# Mutations in a minibinder directed at a bacterial N-acetyltransferase

The starting design, a 74-residue minibinder with three helices and a C-terminal loop, could not be placed reliably on its target, a bacterial N-acetyltransferase. All structures and outcomes described here were computed rather than measured.

Target sequence: MIRVVQKTDITKVADIWLDTNIKAHNFISAQYWESNYEMVKEMLLQAEVYVCESNGEIQGFIGLNGDYIEGIFVCDRLQSQGIGKLLLDFVKESRTQLSLNVYQKNTRAIHFYQREGFEIQNEGLDEATGEKDYVMTWR

Starting design: MTAGERRARYEAMARIAPSFEASVEARLRATRSPRARRAFRRALATIRRFRRTGDTDELLRVVMRQMFPGRSRR

Backbone model:
């Protein structure tokens, strides 16, 4: 079931956020992600966030800003079970286009988005981390 | 958005703003990269503007970038 995030979800959602970012971005120090953890917990209810829930377990979530996907995050042990696709298909139902950034080194995410109909539009640089990224879009 | 929702957003941002400002100041002091320094100065100006005026819209975009750096995907 996909639903809007609730206050009771916040710790679990933030834990998924932290774990997935550390694992997906091993070229960036874990301390970068850890130093943002409390800010993330505070702000999750202020952002457009949907969770995928089954039997009281939060399995993953998607964060948005308008037509921009801030990120899709799936619990590590549940990856490759189509949860990312479920979250993405849900938001596609209310949009005619979507865009995102993804680090070039995150090849698994790039391949996922390409399978889901996204195309690389541009290259760029994340100035704060110094990492190269792509802008990807879906229409 | 309701007046109550606007107030809740403002209060959440007000709670994190001092520690967020301190974090960005520390990053600015630590980096030599001209590009990174410009990015941190712009973020700092936005945080300081929020603390003076209470304008949440621009700060929300900066905070969202830190929550979801736009480069994170599972």
């Amino acid at each position: 079931m996909i639903r809007v995030v609730q206050k009771t979800d916040i710790t679990k959602v933030a834990d998924i956020w932290l774990d997935t970012n550390i694992k997906a971005h091993n070229f960036i120090s874990a301390q970068y992600w850890e130093s943002n953890y409390e800010m993330v917990k505070e702000m999750l209810l202020q952002a457009e966030v949907y969770v995928c829930e089954s039997n009281g377990e939060i399995q993953g979530f998607i964060g948005l800003n308008g037509d921009y996907i801030e990120g899709i995050f799936v619990c590590d042990r549940l990856q490759s079970q189509g949860i990312g696709k479920l979250l993405l298909d849900f938001v596609k139902e209310s949009r005619t286009q979507l865009s995102l950034n993804v680090y070039q080194k995150n090849t698994r995410a790039i391949h996922f988005y390409q399978r889901e109909g996204f195309e690389i539009q541009n290259e760029g640089l994340d100035e704060a981390t110094g990492e190269k990224d792509y802008v990807m879009t879906w229409r | 958005m309701t007046a109550g929702e606007r107030r809740a957003r403002y209060e959440a941002m007000a709670r994190i703003a001092p520690s967020f400002e301190a974090s960005v100041e520390a990053r600015l002091r630590a980096t030599r990269s001209p590009r990174a320094r410009r990015a941190f100065r712009r973020a700092l100006a936005t945080i300081r503007r929020f603390r003076r005026t209470g304008d949440t819209d621009e700060l929300l975009r900066v905070v969202m970038r830190q929550m979801f750096p736009g480069r994170s995907r599972r």

Each variant was built from the running best and compared with it. Residues belong to the binder unless marked as the target's.

## p.Ala39Leu, p.Phe68Leu and p.Arg73Met

These mutations probably impaired binding, according to the prediction. They enlarged a side chain in helix 2 and removed an aromatic ring and a positive charge from the loop. Neither design had a dependable pose, so contacts could not explain the loss.

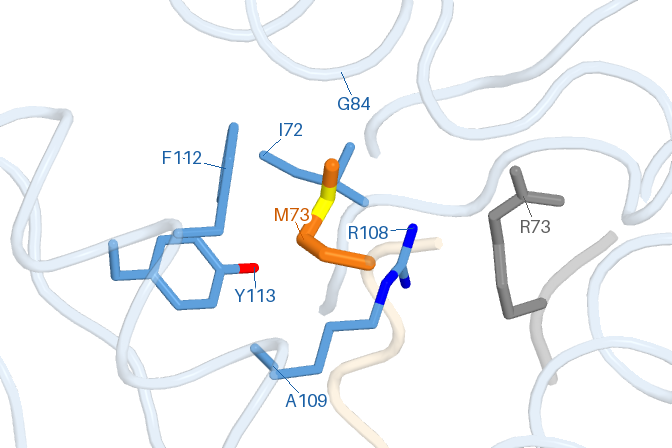
p.Arg73Met near target Ile72, Phe112 and Tyr113, with the old binder laid onto the new pose (old side chain gray, new orange, target blue). Each close-up shows one of several predicted models, with close polar atoms joined by dashes; a bond that most other predictions lack is treated as absent in the text.

## p.Ala30Gly, p.Arg71Gly and p.Ser72Gly

The outcome was a large gain in predicted binding, and this variant became the running best. The binder now took a defined pose, with loop residues Gly71 and Gly72 grazing the target strand at Glu70 to Ile72. Gly30, in helix 1, made no lasting contact. Small, flexible glycines may have let the loop settle, although no mutation was tested alone.

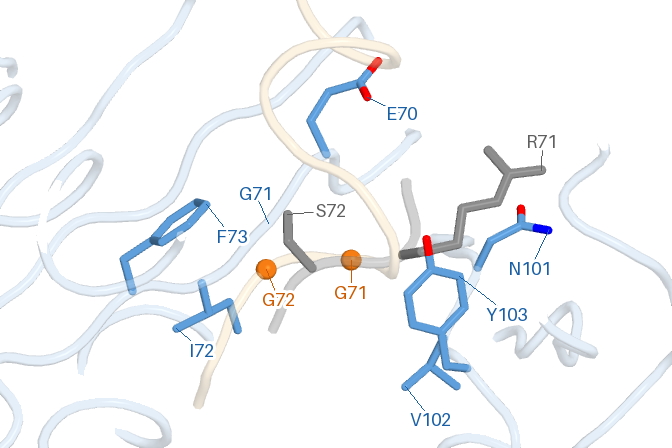
p.Arg71Gly and p.Ser72Gly beside target Glu70 to Phe73.

## p.Ala39Lys and p.Gly71Ser

The binder was altered by this pair, and its modelled grip was greatly loosened. In helix 2, Ala39 had rested against target Glu127 and Ala128; lysine kept the latter and formed a salt bridge with target Asp126. Ser71 hydrogen-bonded to target Asn101. However, Ser19, Ser23 and Arg35 lost contacts, suggesting that the new bonds came at the expense of the wider fit.

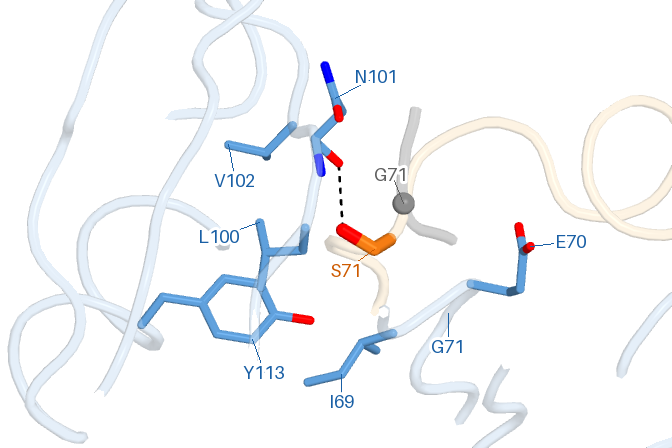
p.Gly71Ser beside target Glu70 and Asn101.

## p.Ala12Tyr and p.Arg15His

Swapped into the running best, these helix 1 mutations severely impaired predicted binding. Ala12 had lain against target Gln46, and Arg15 had paired with target Glu42. No reliable pose remained, perhaps because tyrosine was too bulky or because the shorter, mostly neutral histidine could not sustain the salt bridge.

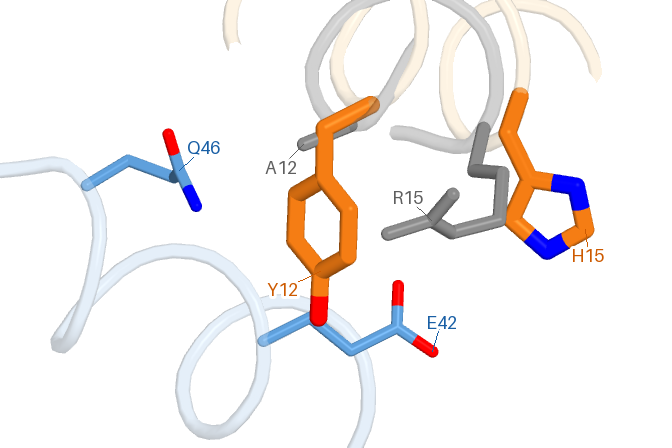
p.Ala12Tyr and p.Arg15His with target Glu42 and Gln46.

## p.Glu21Ser, p.Met67Leu and p.Gly72Arg

This combination probably weakened binding, as modelled. In helix 3, Leu67 retained methionine's partners, including target Trp17, Val40 and Met43. Arg72 reached target Tyr68 and Phe73, while position 21 stayed off the interface. Contacts elsewhere were both gained and lost, leaving the cause unclear.

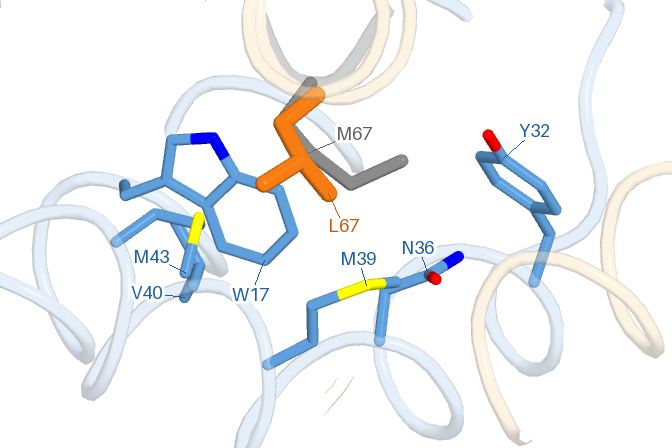
p.Met67Leu among target Trp17, Met39, Val40 and Met43.

## p.Arg35Met, p.Ala36Leu and p.Arg61Met

The outcome was a large loss of computed binding, with no dependable pose. In helix 2, Arg35 had contacted target Leu125 and Glu127, and Ala36 had shared a backbone hydrogen bond with that glutamate. Arg61, in helix 3, had only brushed the target. Leucine may have obstructed the close backbone approach, though its effect was not isolated.

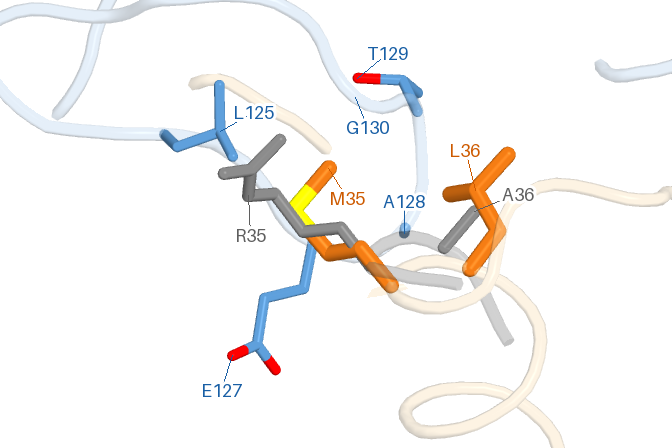
p.Arg35Met and p.Ala36Leu near target Leu125, Glu127 and Ala128.

## p.Arg61Ile and p.Arg73Lys

With these mutations, the binder's predicted grip was much loosened. Ile61 lost arginine's faint contacts. Arg73 had lain against target Thr20 and Ala24 and bonded to the backbone of target Ile72; lysine instead sat by target Phe112 and Tyr113, near the like charge of target Arg108. Conserving the charge thus did not conserve the loop's arrangement.

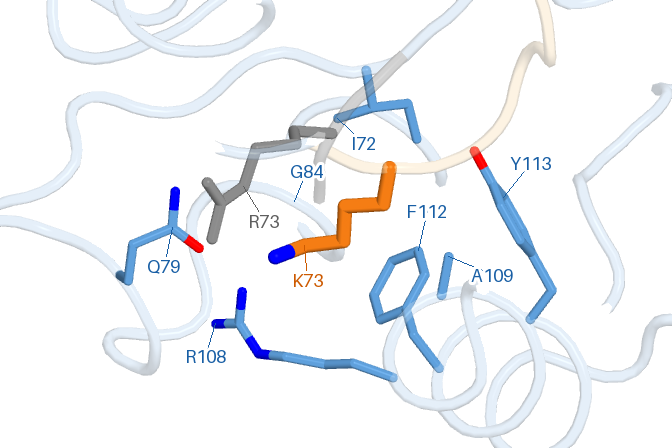
p.Arg73Lys near target Arg108, Phe112 and Tyr113.

## p.Ile16Val and p.Gly71Ala

Introduced into the running best, this pair sharply reduced expected binding. Ile16, in helix 1, had touched target Met39, Glu42 and Met43, and the shorter valine no longer reached the last. Ala71 gained a backbone hydrogen bond with target Asn101. Either thinner hydrophobic packing or a less flexible loop could have been responsible.

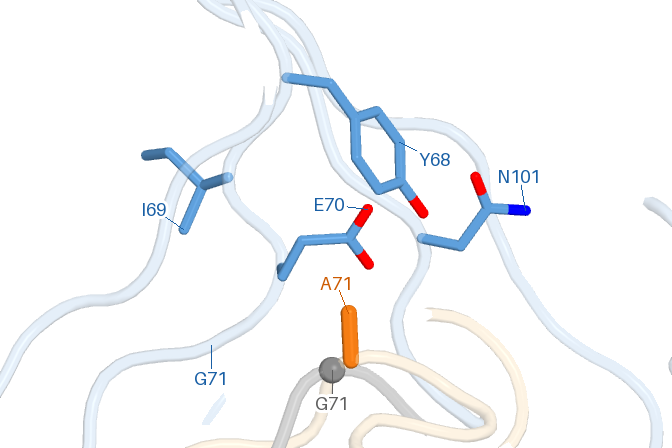
p.Gly71Ala beside target Glu70 and Asn101.

## p.Arg35Ala and p.Val63Lys

These mutations were predicted to impair binding severely, and the pose became uncertain. Val63, in helix 3, had nestled against target Met39 and Met43, a nonpolar surface where burying lysine's charge would probably be costly. Alanine also removed the long side chain that had met target Leu125 and Glu127.

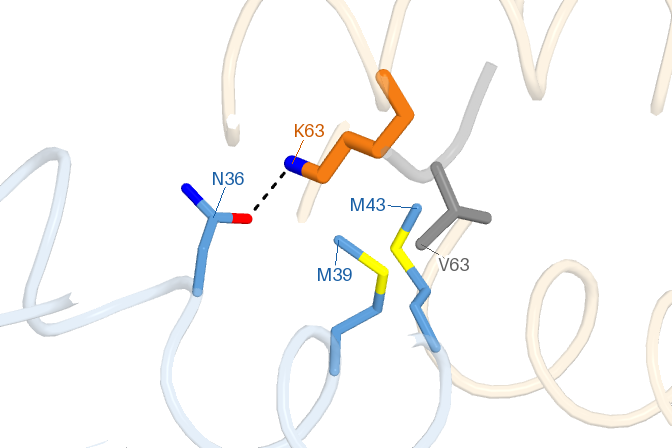
p.Val63Lys facing target Met39 and Met43.

## p.Ile16Met and p.Phe20Leu

The result was a large loss of modelled binding. Both helix 1 residues had leaned on target Met39, and the variant could not be placed with confidence. Since both replacements were hydrophobic, shape appeared to matter as well as nonpolar character.

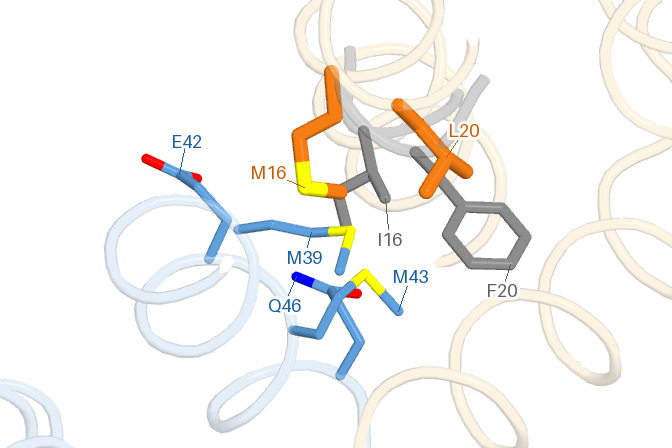
p.Ile16Met and p.Phe20Leu near target Met39, Glu42 and Met43.

## p.Ala3Pro and p.Glu25Arg

The binder was altered at two helix 1 positions, and its predicted grip was tightened, making this the running best. Neither position steadily touched the target before or after, so contacts did not explain the gain. An effect of proline on the start of the helix, or of the more positive net charge, was conceivable.

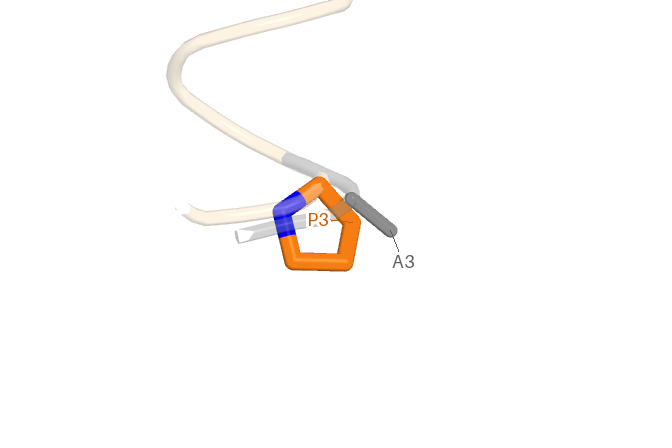
p.Ala3Pro, with no target residue close enough to be drawn.

## p.Pro18Val and p.Arg61Ala

Swapped into the running best, these mutations boosted computed binding and were carried forward. Position 18 remained off the interface, and Ala61 skimmed target Asn65 and Glu70 as arginine had. Elsewhere, Arg9 gained a hydrogen bond to target Gln46, and Leu60 exchanged target Met43 for Ala47. Removing a proline from within helix 1 may have regularized it, although the two effects were not separated.

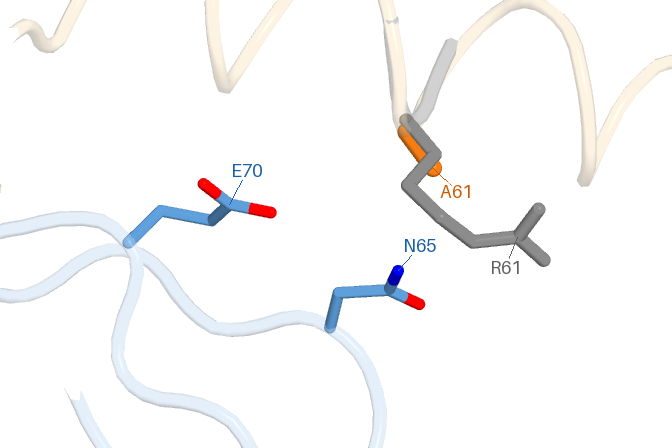
p.Arg61Ala beside target Asn65 and Glu70.

## p.Gly30Ala, p.Phe68Met and p.Gly71Ser

This set probably made no difference to predicted binding and was not kept. In the loop, Met68 preserved phenylalanine's contacts with target Trp17, Glu70 and Phe73 but lost target Met43. Ser71 bonded to the target backbone at Ile69, Ile72 and Asn101, and Ala30 made no steady contact. Serine's acceptability here cast suspicion on Lys39 in the earlier pairing, though the backgrounds differed.

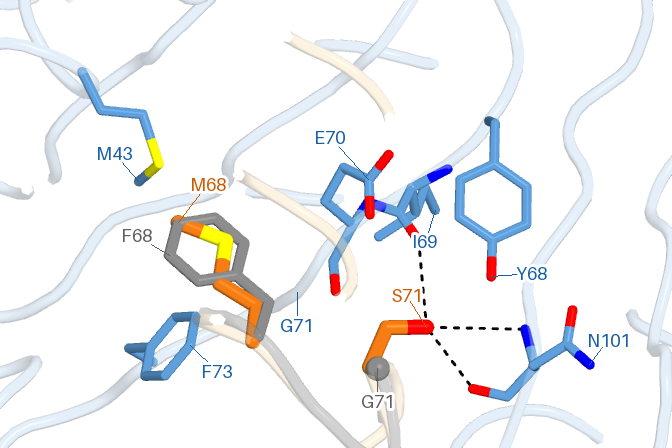
p.Phe68Met and p.Gly71Ser near target Met43, Phe73 and Asn101.

## p.Arg35His and p.Arg74Tyr

The outcome was no real change in modelled binding, and the running best stood. His35 lost target Leu125 but hydrogen-bonded to the backbone of target Glu127. The terminal Tyr74 kept arginine's partners, target Thr20, Ala24 and His25, and added contacts along target Ile72 to Val74. These additions brought no evident net benefit.

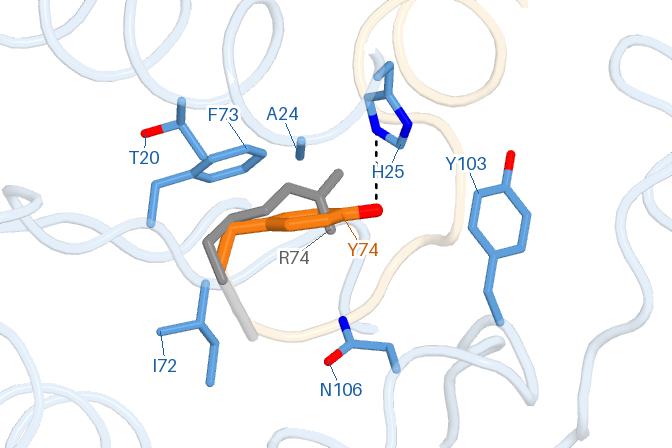
p.Arg74Tyr among target Thr20, Ala24, His25 and Phe73.

## p.Ile16Ser, p.Ala39Leu and p.Arg65Leu

Altered once in each helix, the binder had a far looser predicted grip and no trustworthy pose. Serine removed the nonpolar bulk that had met target Met39 and Met43, Leu39 may have crowded target Glu127 and Ala128, and Leu65 could not reproduce arginine's salt bridge with target Glu70. Any of these could have contributed.

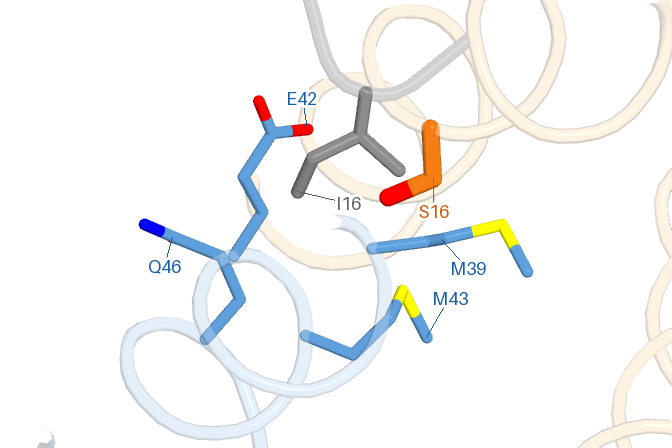
p.Ile16Ser facing target Met39, Glu42 and Met43.

## p.Val63Trp and p.Arg73Tyr

Placed in the running best, these aromatic residues greatly impaired computed binding. Trp63 extended valine's contact with target Met43 to target Met39 and Val40, and Tyr73 kept arginine's packing without its like charge near target Arg108. Yet Arg9 and Leu60 lost contacts with target Gln46, and Met64 with target Met43, suggesting that added bulk displaced the helices.

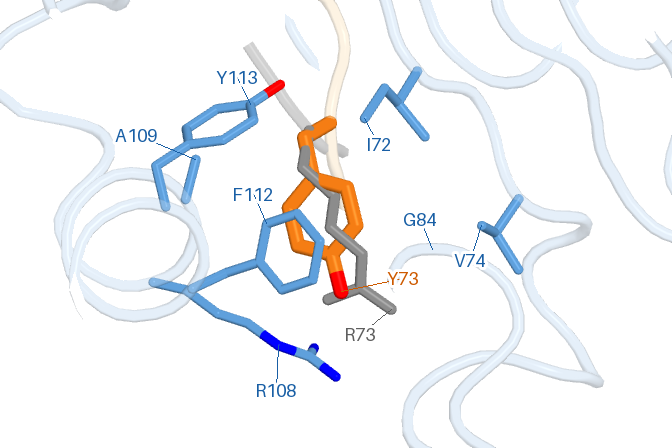
p.Arg73Tyr among target Ile72, Arg108, Phe112 and Tyr113.

## p.Ala61Arg and p.Gly72Arg

This pair probably left binding unchanged, as predicted, and was not retained. Arg61 again only grazed target Asn65 and Glu70. Arg72 lay against target Tyr103, whereas glycine had brushed target Ile72, and Arg73 lost its hydrogen bond to target Asn106. The gains and losses may have cancelled.

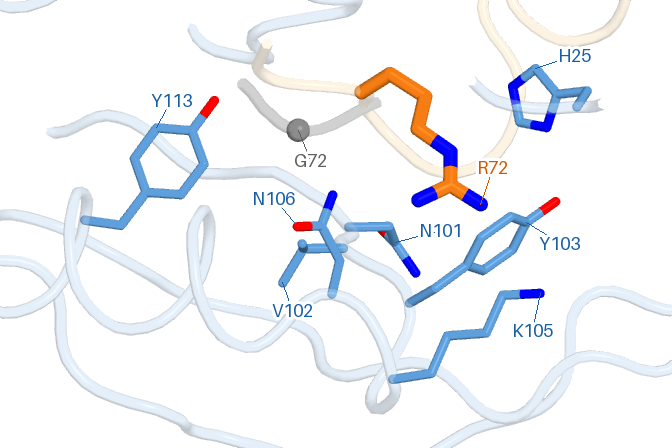
p.Gly72Arg near target Tyr103 and Asn106.

## The final design and the target's preferences

The best design overall was the variant that introduced p.Pro18Val and p.Arg61Ala, which also carried p.Ala3Pro, p.Glu25Arg, p.Ala30Gly, p.Arg71Gly and p.Ser72Gly. Its predicted binding far exceeded that of the start, and its interface was confidently modelled.

Final design: MTPGERRARYEAMARIAVSFEASVRARLRGTRSPRARRAFRRALATIRRFRRTGDTDELLAVVMRQMFPGGGRR

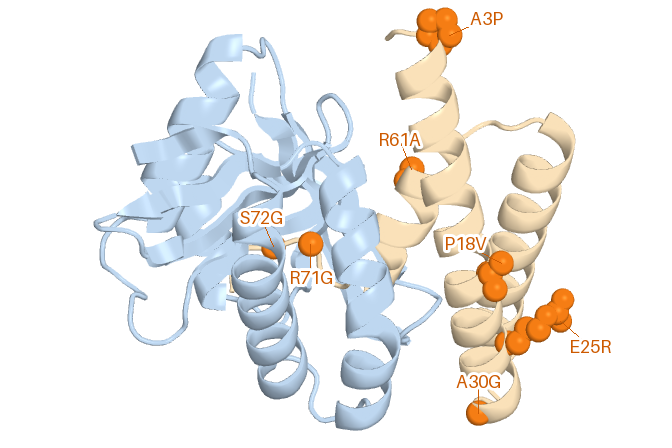
The final complex, with the target pale blue, the binder pale orange and side chains that differ from the start as orange spheres.

The predictions favored a closely fitted hydrophobic face, with Ile16, Phe20, Val63, Met64, Met67 and Phe68 covering the target patch around Trp17, Met39 and Met43. Around it, Arg15, Arg42 and Arg65 paired with target Glu42, Glu127 and Glu70, respectively, and Arg9 hydrogen-bonded to target Gln46. Small alanines appeared to suit positions 12, 36 and 39. Glycines at 71 and 72 accompanied the seating of the loop, although Ser71 and Arg72 were each tolerated in one combination; Arg73 lay against target Phe112 and Tyr113.

The predictions disfavored variants that enlarged those alanines, reshaped Ile16, put charge or bulk at position 63, or replaced Arg73, with the caveat that every mutation came with others. They favored preserving the central contacts while adjusting backbone flexibility and residues at or beyond the edge of the interface.